Interviewer: The target is archaeal 30S ribosomal protein S8: MAQFDHLASMLNHIINSKRVRKHECQFRPSNKLLVKVLEIMKDGGYIEEVKQVKDSRGGAIGIKLGKLNFCKAIKPRFNVKKENFDKYVRRYLPSRNLGIIIVSTTKGLMTHEEAIEQNLGGRLLAFCY

The starting design is a 70-residue minibinder: DELAFSPAGRAIYDRLRRKYDRGEAATEAELAEWFHQIERDEREMQARGEDAELLWDQFLIYHLEFANPQ

This is the structural model for those sequences.
């Protein structure tokens, strides 16, 4: 299974867990992409805690949910120039200053606001608010 | 299991994989070089009518691993 499928699956699992009013959930498998995305979401308060659970293969990720209304992987992964983020903020986020878009850049994964500040474009991976 | 990188992209992967196996992190410059090589590979695939989603999926996995081996 491609790594993209795991990201979309994890984010779907998170929102499904939120819909049934769970305060936490767990996802398998664990990998660095998934953990990094969750840590970015944690920095924004959408995830309260990320805990890696080691087991015999791949491990799992324990996720304590925060103030999260929605999250989803972005398909296709639009390539966005540094000056063109506003279009996608309007498309995916409820307002200009609410929520984040997670972007893959030459300097790694970061929020759209961090990418704009660093004058970087990149590929959109996911959003949440 | 099978890597989708072009010969040029695979050469960079192999160099960074050897650093990773030694516990040595790739530098920002090396990762940016690789990102730009994947962009070139994507343009060539698109010129052939192929999509590059698998290429980028694989790149994302290894980009993060090579940046932080432990």
């Amino acid at each position: 299974m491609a790594q993209f499928d795991h990201l979309a699956s994890m984010l779907n699992h998170i929102i499904n867990s939120k819909r049934v009013r769970k305060h936490e959930c767990q996802f398998r498998p664990s990998n660095k992409l998934l953990v990094k995305v969750l840590e970015i979401m944690k920095d924004g308060g959408y995830i309260e805690e990320v805990k890696q659970v080691k087991d015999s293969r791949g491990g799992a990720i324990g996720i304590k949910l925060g103030k999260l209304n929605f999250c989803k992987a972005i398909k296709p992964r639009f390539n966005v120039k540094k000056e063109n983020f506003d279009k996608y903020v309007r498309r995916y986020l409820p307002s200009r200053n609410l929520g984040i878009i997670i972007v893959s850049t030459t300097k790694g994964l970061m929020t759209h606001e961090e990418a704009i500040e660093q004058n970087l474009g990149g590929r959109l991976l996911a959003f949440c608010y | 299991d099978e890597l989708a990188f072009s010969p040029a992209g695979r050469a960079i992967y192999d160099r960074l994989r050897r650093k990773y196996d030694r516990g040595e992190a790739a530098t920002e410059a090396e990762l940016a070089e690789w990102f730009h090589q994947i962009e070139r590979d994507e343009r060539e695939m698109q010129a052939r009518g192929e999509d590059a989603e698998l290429l980028w999926d694989q790149f994302l996995i290894y980009h993060l691993e090579f940046a932080n081996p432990q």

Where do they meet?

Designer: The binder's second helix lies against target residues S104, T105, T106 and R123. Its third helix reaches the target's K32 and L33, the basic K75 and R77, and residues near the amino terminus. All structures and binding effects here are computed, not measured, and may be mistaken.

Interviewer: What does D57→E/E65→I do?

Designer: It is predicted to be harmless, without a clear gain, so the starting design remains the current lead. In helix 3, D57 forms a salt bridge with target R77 and touches F4, while E65 rests against target K32. Glutamate keeps the charge at 57 and isoleucine removes it at 65, but this mutant cannot be placed reliably, leaving its contacts unknown.

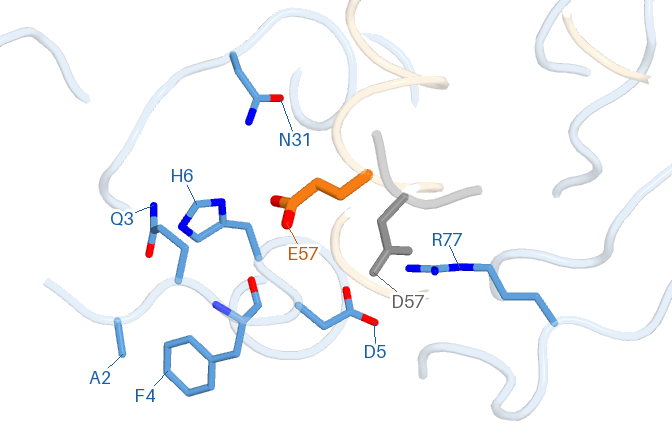
D57→E near target F4 and R77, with the old side chain gray, the new one orange and target residues blue. Here and below, any dashes link polar atoms that lie close in one sampled model; only those that persist from model to model count as bonds in the text.

Interviewer: And E42→K?

Designer: The predicted effect is negative. E42, in helix 2, pairs with target R123. Lysine would put like charges together, a plausible cause, although the mutant's position on the target is uncertain.

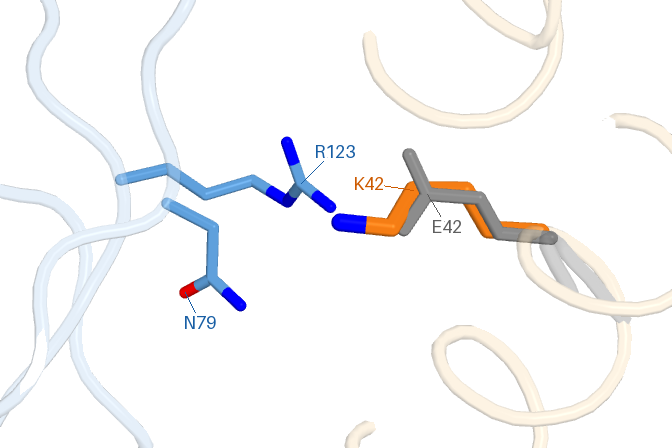
E42→K laid onto the earlier design's pose, near target N79 and R123.

Interviewer: How does A32→S/L64→G fare?

Designer: It is predicted to impair binding. Binder A32 touches target T106, and L64 covers target K32 and L33. No dependable arrangement emerges for the mutant. Glycine removes a side chain and may loosen helix 3, but serine could share the blame.

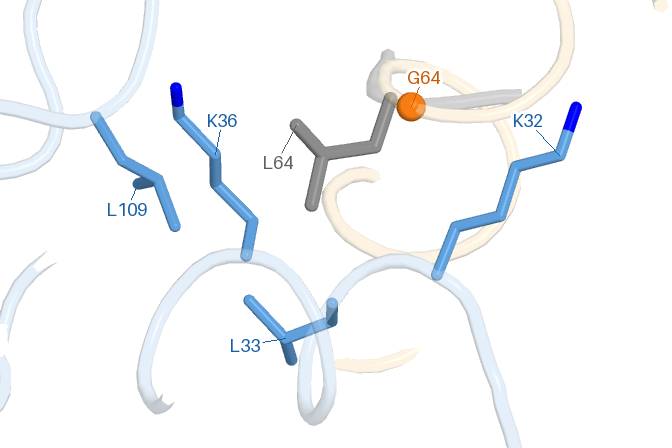
L64→G beside target K32, L33 and K36.

Interviewer: What about F35→W/H63→R?

Designer: The predicted effect is strongly positive, and this becomes the current lead. In helix 2, the larger tryptophan keeps phenylalanine's contacts with target S104, T105 and T106 and also reaches R123. In helix 3, H63 only grazes the target loop, whereas arginine donates hydrogen bonds to S104 and the T105 backbone. Binder L60 also settles against target L33 and L125, while A32 leaves target T106. Either replacement, or both, could drive the gain.

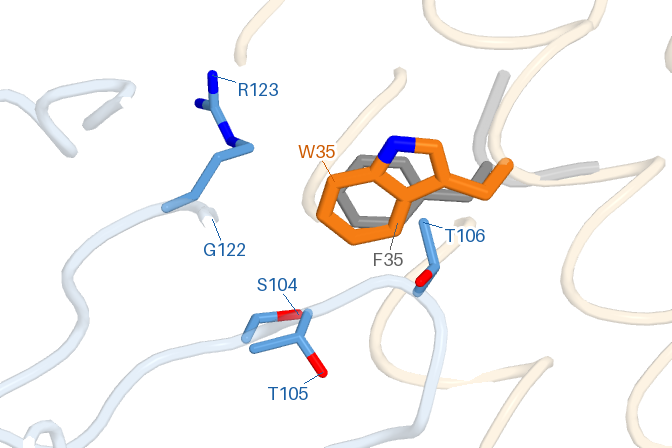
F35→W with target S104, T105, T106 and R123.

Interviewer: What happens with L60→E?

Designer: It is predicted to improve binding greatly and joins the current lead. This helix 3 leucine lies against target L33 and L125. Glutamate keeps the L33 contact and adds a hydrogen bond to target S104, suggesting that the spot suits a carbon stem with a polar tip. Elsewhere, binder I61 and R63 gain contacts with target N31 and G108, while L64, E65 and N68 lose some around target K32 and L33.

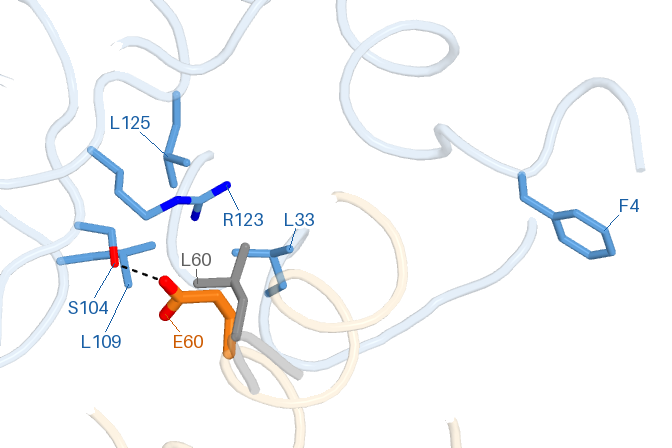
L60→E among target L33, S104, R123 and L125.

Interviewer: And E53→K/E65→W?

Designer: That pair is predicted to be harmful. E53, in helix 3, bridges to target K75 and R77 but sits near the acidic D5. Lysine pairs with D5 instead, giving up both bridges and facing R77's positive charge, probably a poor trade. Tryptophan at 65 still touches target K32 but lacks a complementary charge, which may also matter.

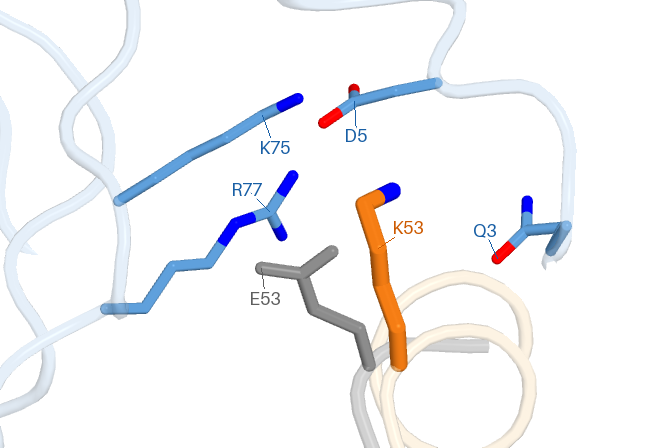
E53→K near target D5, K75 and R77.

Interviewer: What does R63→T do?

Designer: It is predicted to impair binding severely. Arginine hydrogen-bonds to target S104 and the T105 backbone and leans on G108. Threonine is probably too short to do the same, though the mutant has no trustworthy placement to confirm it.

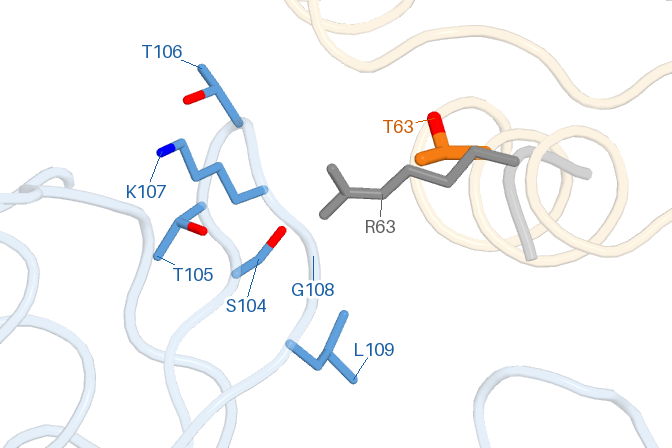
R63→T beside target S104, T105 and G108.

Interviewer: How about L64→A?

Designer: This is predicted to be helpful, and the current lead takes it on. Leucine here touches target K32 and K36, while alanine sits against K32 and L33. Binder E65 regains its salt bridge with target K32, and both E65 and N68 hydrogen-bond to that lysine, though the contacts with target N31 and G108 go. A small, helix-friendly side chain may let the end of helix 3 seat better.

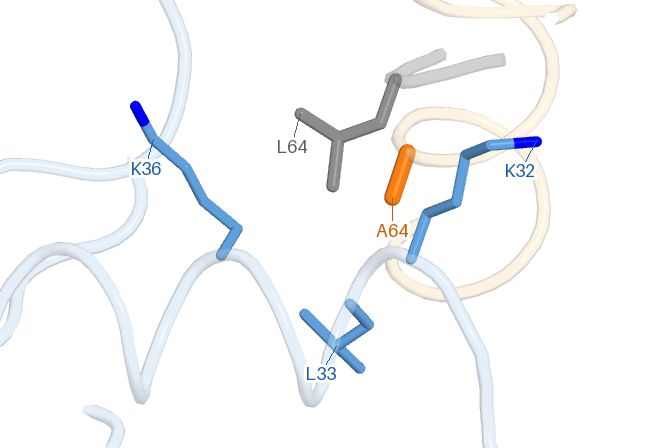
L64→A beside target K32, L33 and K36.

Interviewer: And R63→E?

Designer: The predicted effect is strongly negative. Arginine donates hydrogen bonds to target S104 and the T105 backbone, a role that a shorter, negatively charged acceptor is unlikely to fill. That is an inference, since the mutant's binding geometry is unresolved.

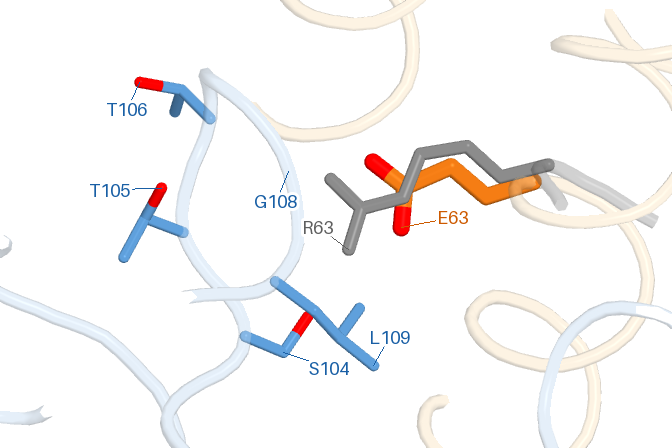
R63→E near target S104, T105 and T106.

Interviewer: What comes of E60→H/P69→E?

Designer: It is predicted to be very harmful. In the current lead, E60 forms a salt bridge with target R123 besides contacting L33 and S104. Histidine keeps those two partners but loses the bridge, and binder R63 trades its usual hydrogen bonds for one to the target's T106 backbone. P69, in the binder's tail, only brushes target K32, and glutamate there finds no lasting partner. Position 60 seems the likelier cause, but is not isolated.

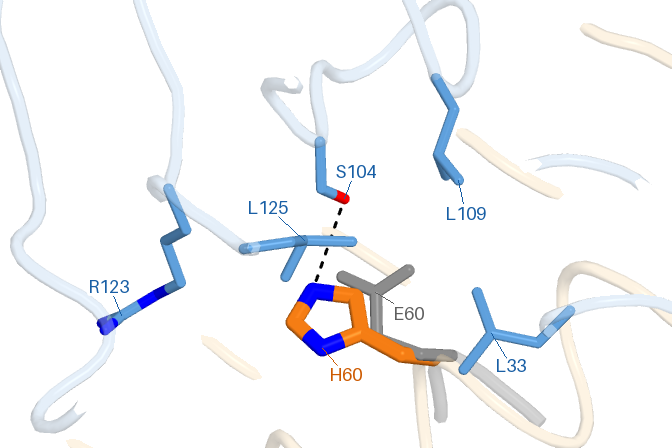
E60→H among target L33, S104 and R123.

Interviewer: What about W56→Q?

Designer: This replacement is predicted to impair binding sharply. Both side chains, in helix 3, lie against target R123, but glutamine lacks the broad aromatic face that suits arginine. Binder E65 also loses its bonds to target K32, and A64 leaves target L33, so the ring may help position the whole helix. A new bridge from binder E42 to R123 apparently cannot compensate.

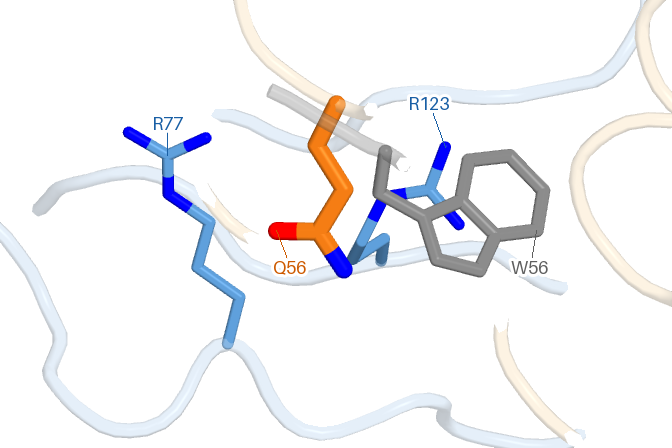
W56→Q with target R77 and R123.

Interviewer: And R63→W?

Designer: The predicted effect is negative and large. Tryptophan rests on target T106 and G108 without arginine's hydrogen bonds to S104 and T105, and binder E60 loses touch with target L33. Bulk seems a poor substitute for those polar contacts.

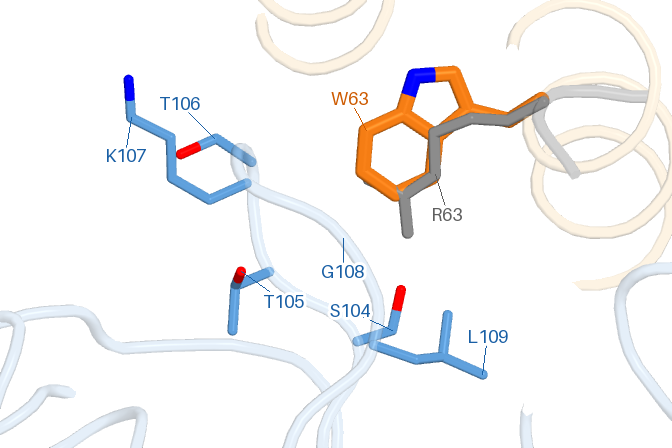
R63→W beside target S104, T105, T106 and G108.

Interviewer: How does W35→H fare?

Designer: It is predicted to be highly harmful. Tryptophan spans target S104, T105 and T106, while histidine reaches only T106. The smaller, more polar ring probably covers too little of this surface.

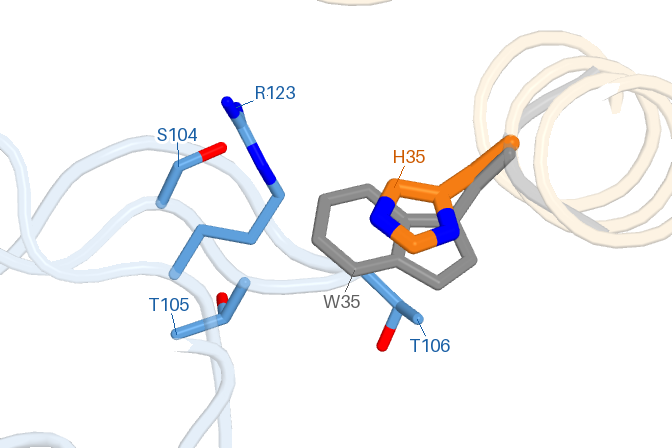
W35→H with target S104, T105 and T106.

Interviewer: What does I38→L/E65→F do?

Designer: It is predicted to impair binding greatly. Neither side chain at 38, in helix 2, keeps contact with the target. Phenylalanine at 65 touches target N31 and K32 but cannot make glutamate's salt bridge or its hydrogen bond to the K32 backbone. That loss may contribute, although isoleucine at 65 is tolerated in a paired change to the starting design, and an effect of L38 within the binder remains possible.

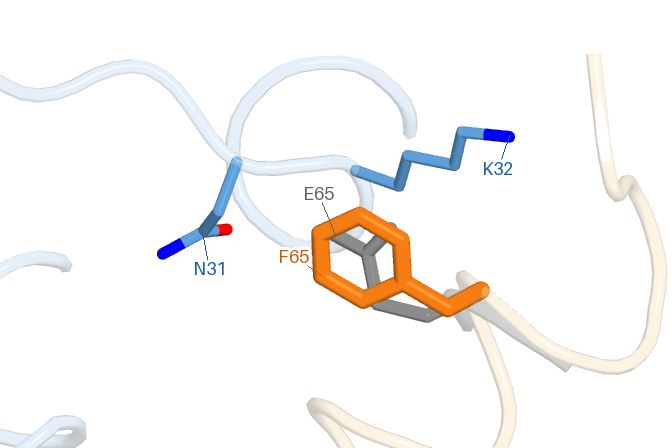
E65→F beside target N31 and K32.

Interviewer: And E28→L/R63→P?

Designer: Together, their predicted effect is strongly negative. E28, in helix 2, touches target K107, and R63 bonds to target S104 and T105. The mutant's placement is unclear, but proline cannot donate those bonds and may distort helix 3. That fits the other replacements of R63, while leucine's share is unknown.

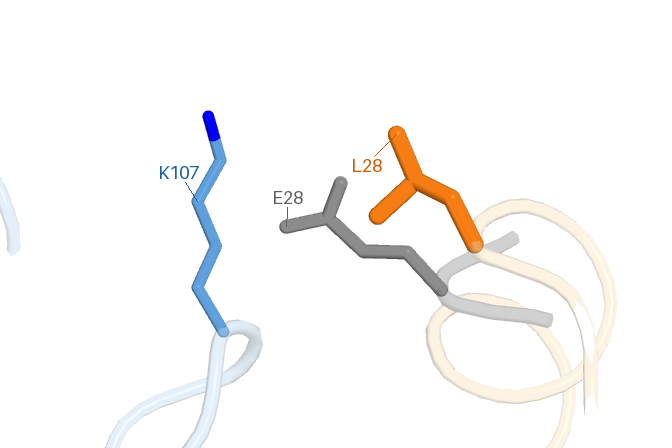
E28→L laid onto the earlier design's pose, near target K107.

Interviewer: What about D57→P/P69→K?

Designer: This mutant is predicted to be very harmful. Proline touches target R77 without aspartate's salt bridge, and lysine at 69 makes no stable contact. The binder shifts: W35 gains hydrogen bonds to target S104 and T105, and E39 pairs with target R123, but A64 and E65 lose contacts with target L33 and K32. Lost charge and a strained helix 3 are both plausible causes.

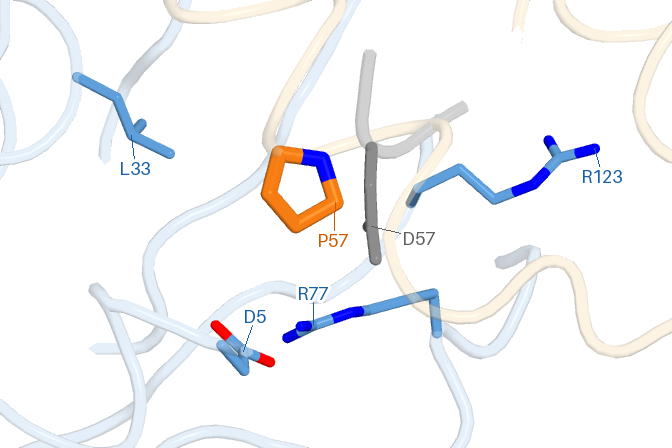
D57→P near target D5, R77 and R123.

Interviewer: What happens with E28→D?

Designer: The predicted effect is neutral, and the current lead stands. The shorter aspartate no longer holds contact with target K107, and binder N68 stops resting against target K32. Neither contact appears to contribute much.

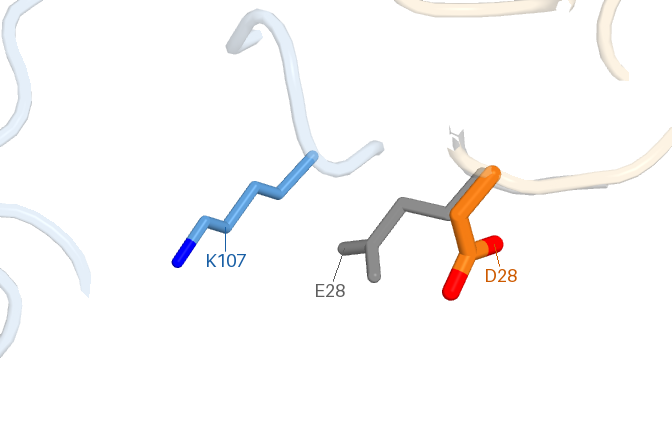
E28→D beside target K107.

Interviewer: And E60→W/E65→D?

Designer: It is predicted to impair binding severely. E60 engages target L33, S104 and R123, while E65 holds target K32. Tryptophan adds bulk and removes a charge, and aspartate shortens the reach. Without a reliable structure for the mutant, either explanation is tentative.

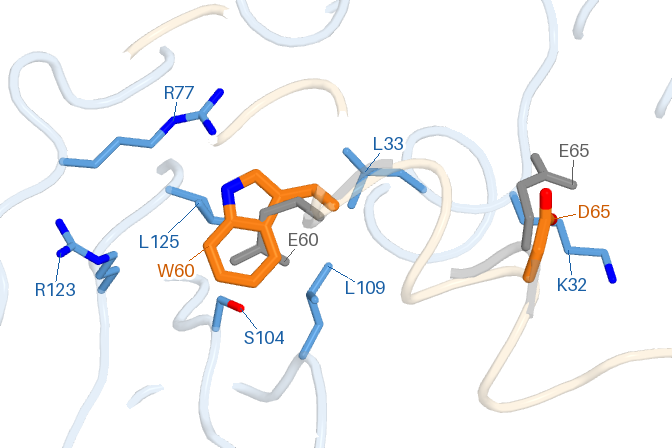
E60→W/E65→D among target K32, L33, S104 and R123.

Interviewer: Which design comes out best overall?

Designer: The one carrying F35→W/L60→E/H63→R/L64→A, with a confidently modelled interface and far better predicted binding than the start: DELAFSPAGRAIYDRLRRKYDRGEAATEAELAEWWHQIERDEREMQARGEDAELLWDQFEIYRAEFANPQ

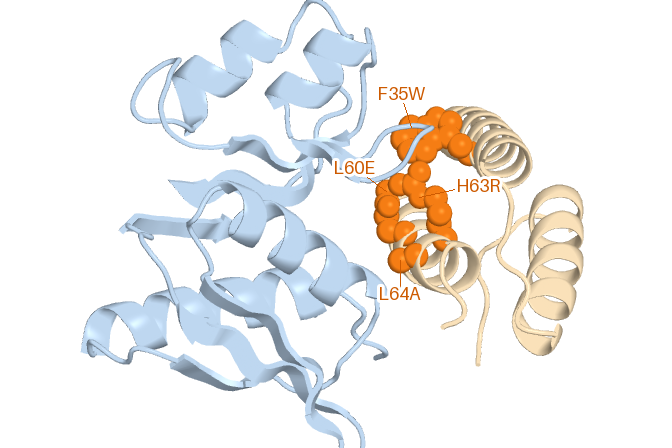
The final complex, with the target pale blue, the binder pale orange and the side chains that differ from the start as orange spheres.

Interviewer: So what does this target want from a binder?

Designer: The predictions favor large aromatic rings at binder positions 35 and 56, covering the target's S104 to T106 stretch and R123 respectively. They favor arginine at 63, donating hydrogen bonds to target S104 and T105, and glutamate at 60, meeting target L33, S104 and R123. At 64, alanine does better than leucine. Acids at 57 and 65 complement target R77 and K32, though that evidence comes only from paired replacements. The predictions argue against shrinking either ring, replacing R63 or placing lysines opposite the target's basic residues and, less certainly, against proline or glycine in helix 3.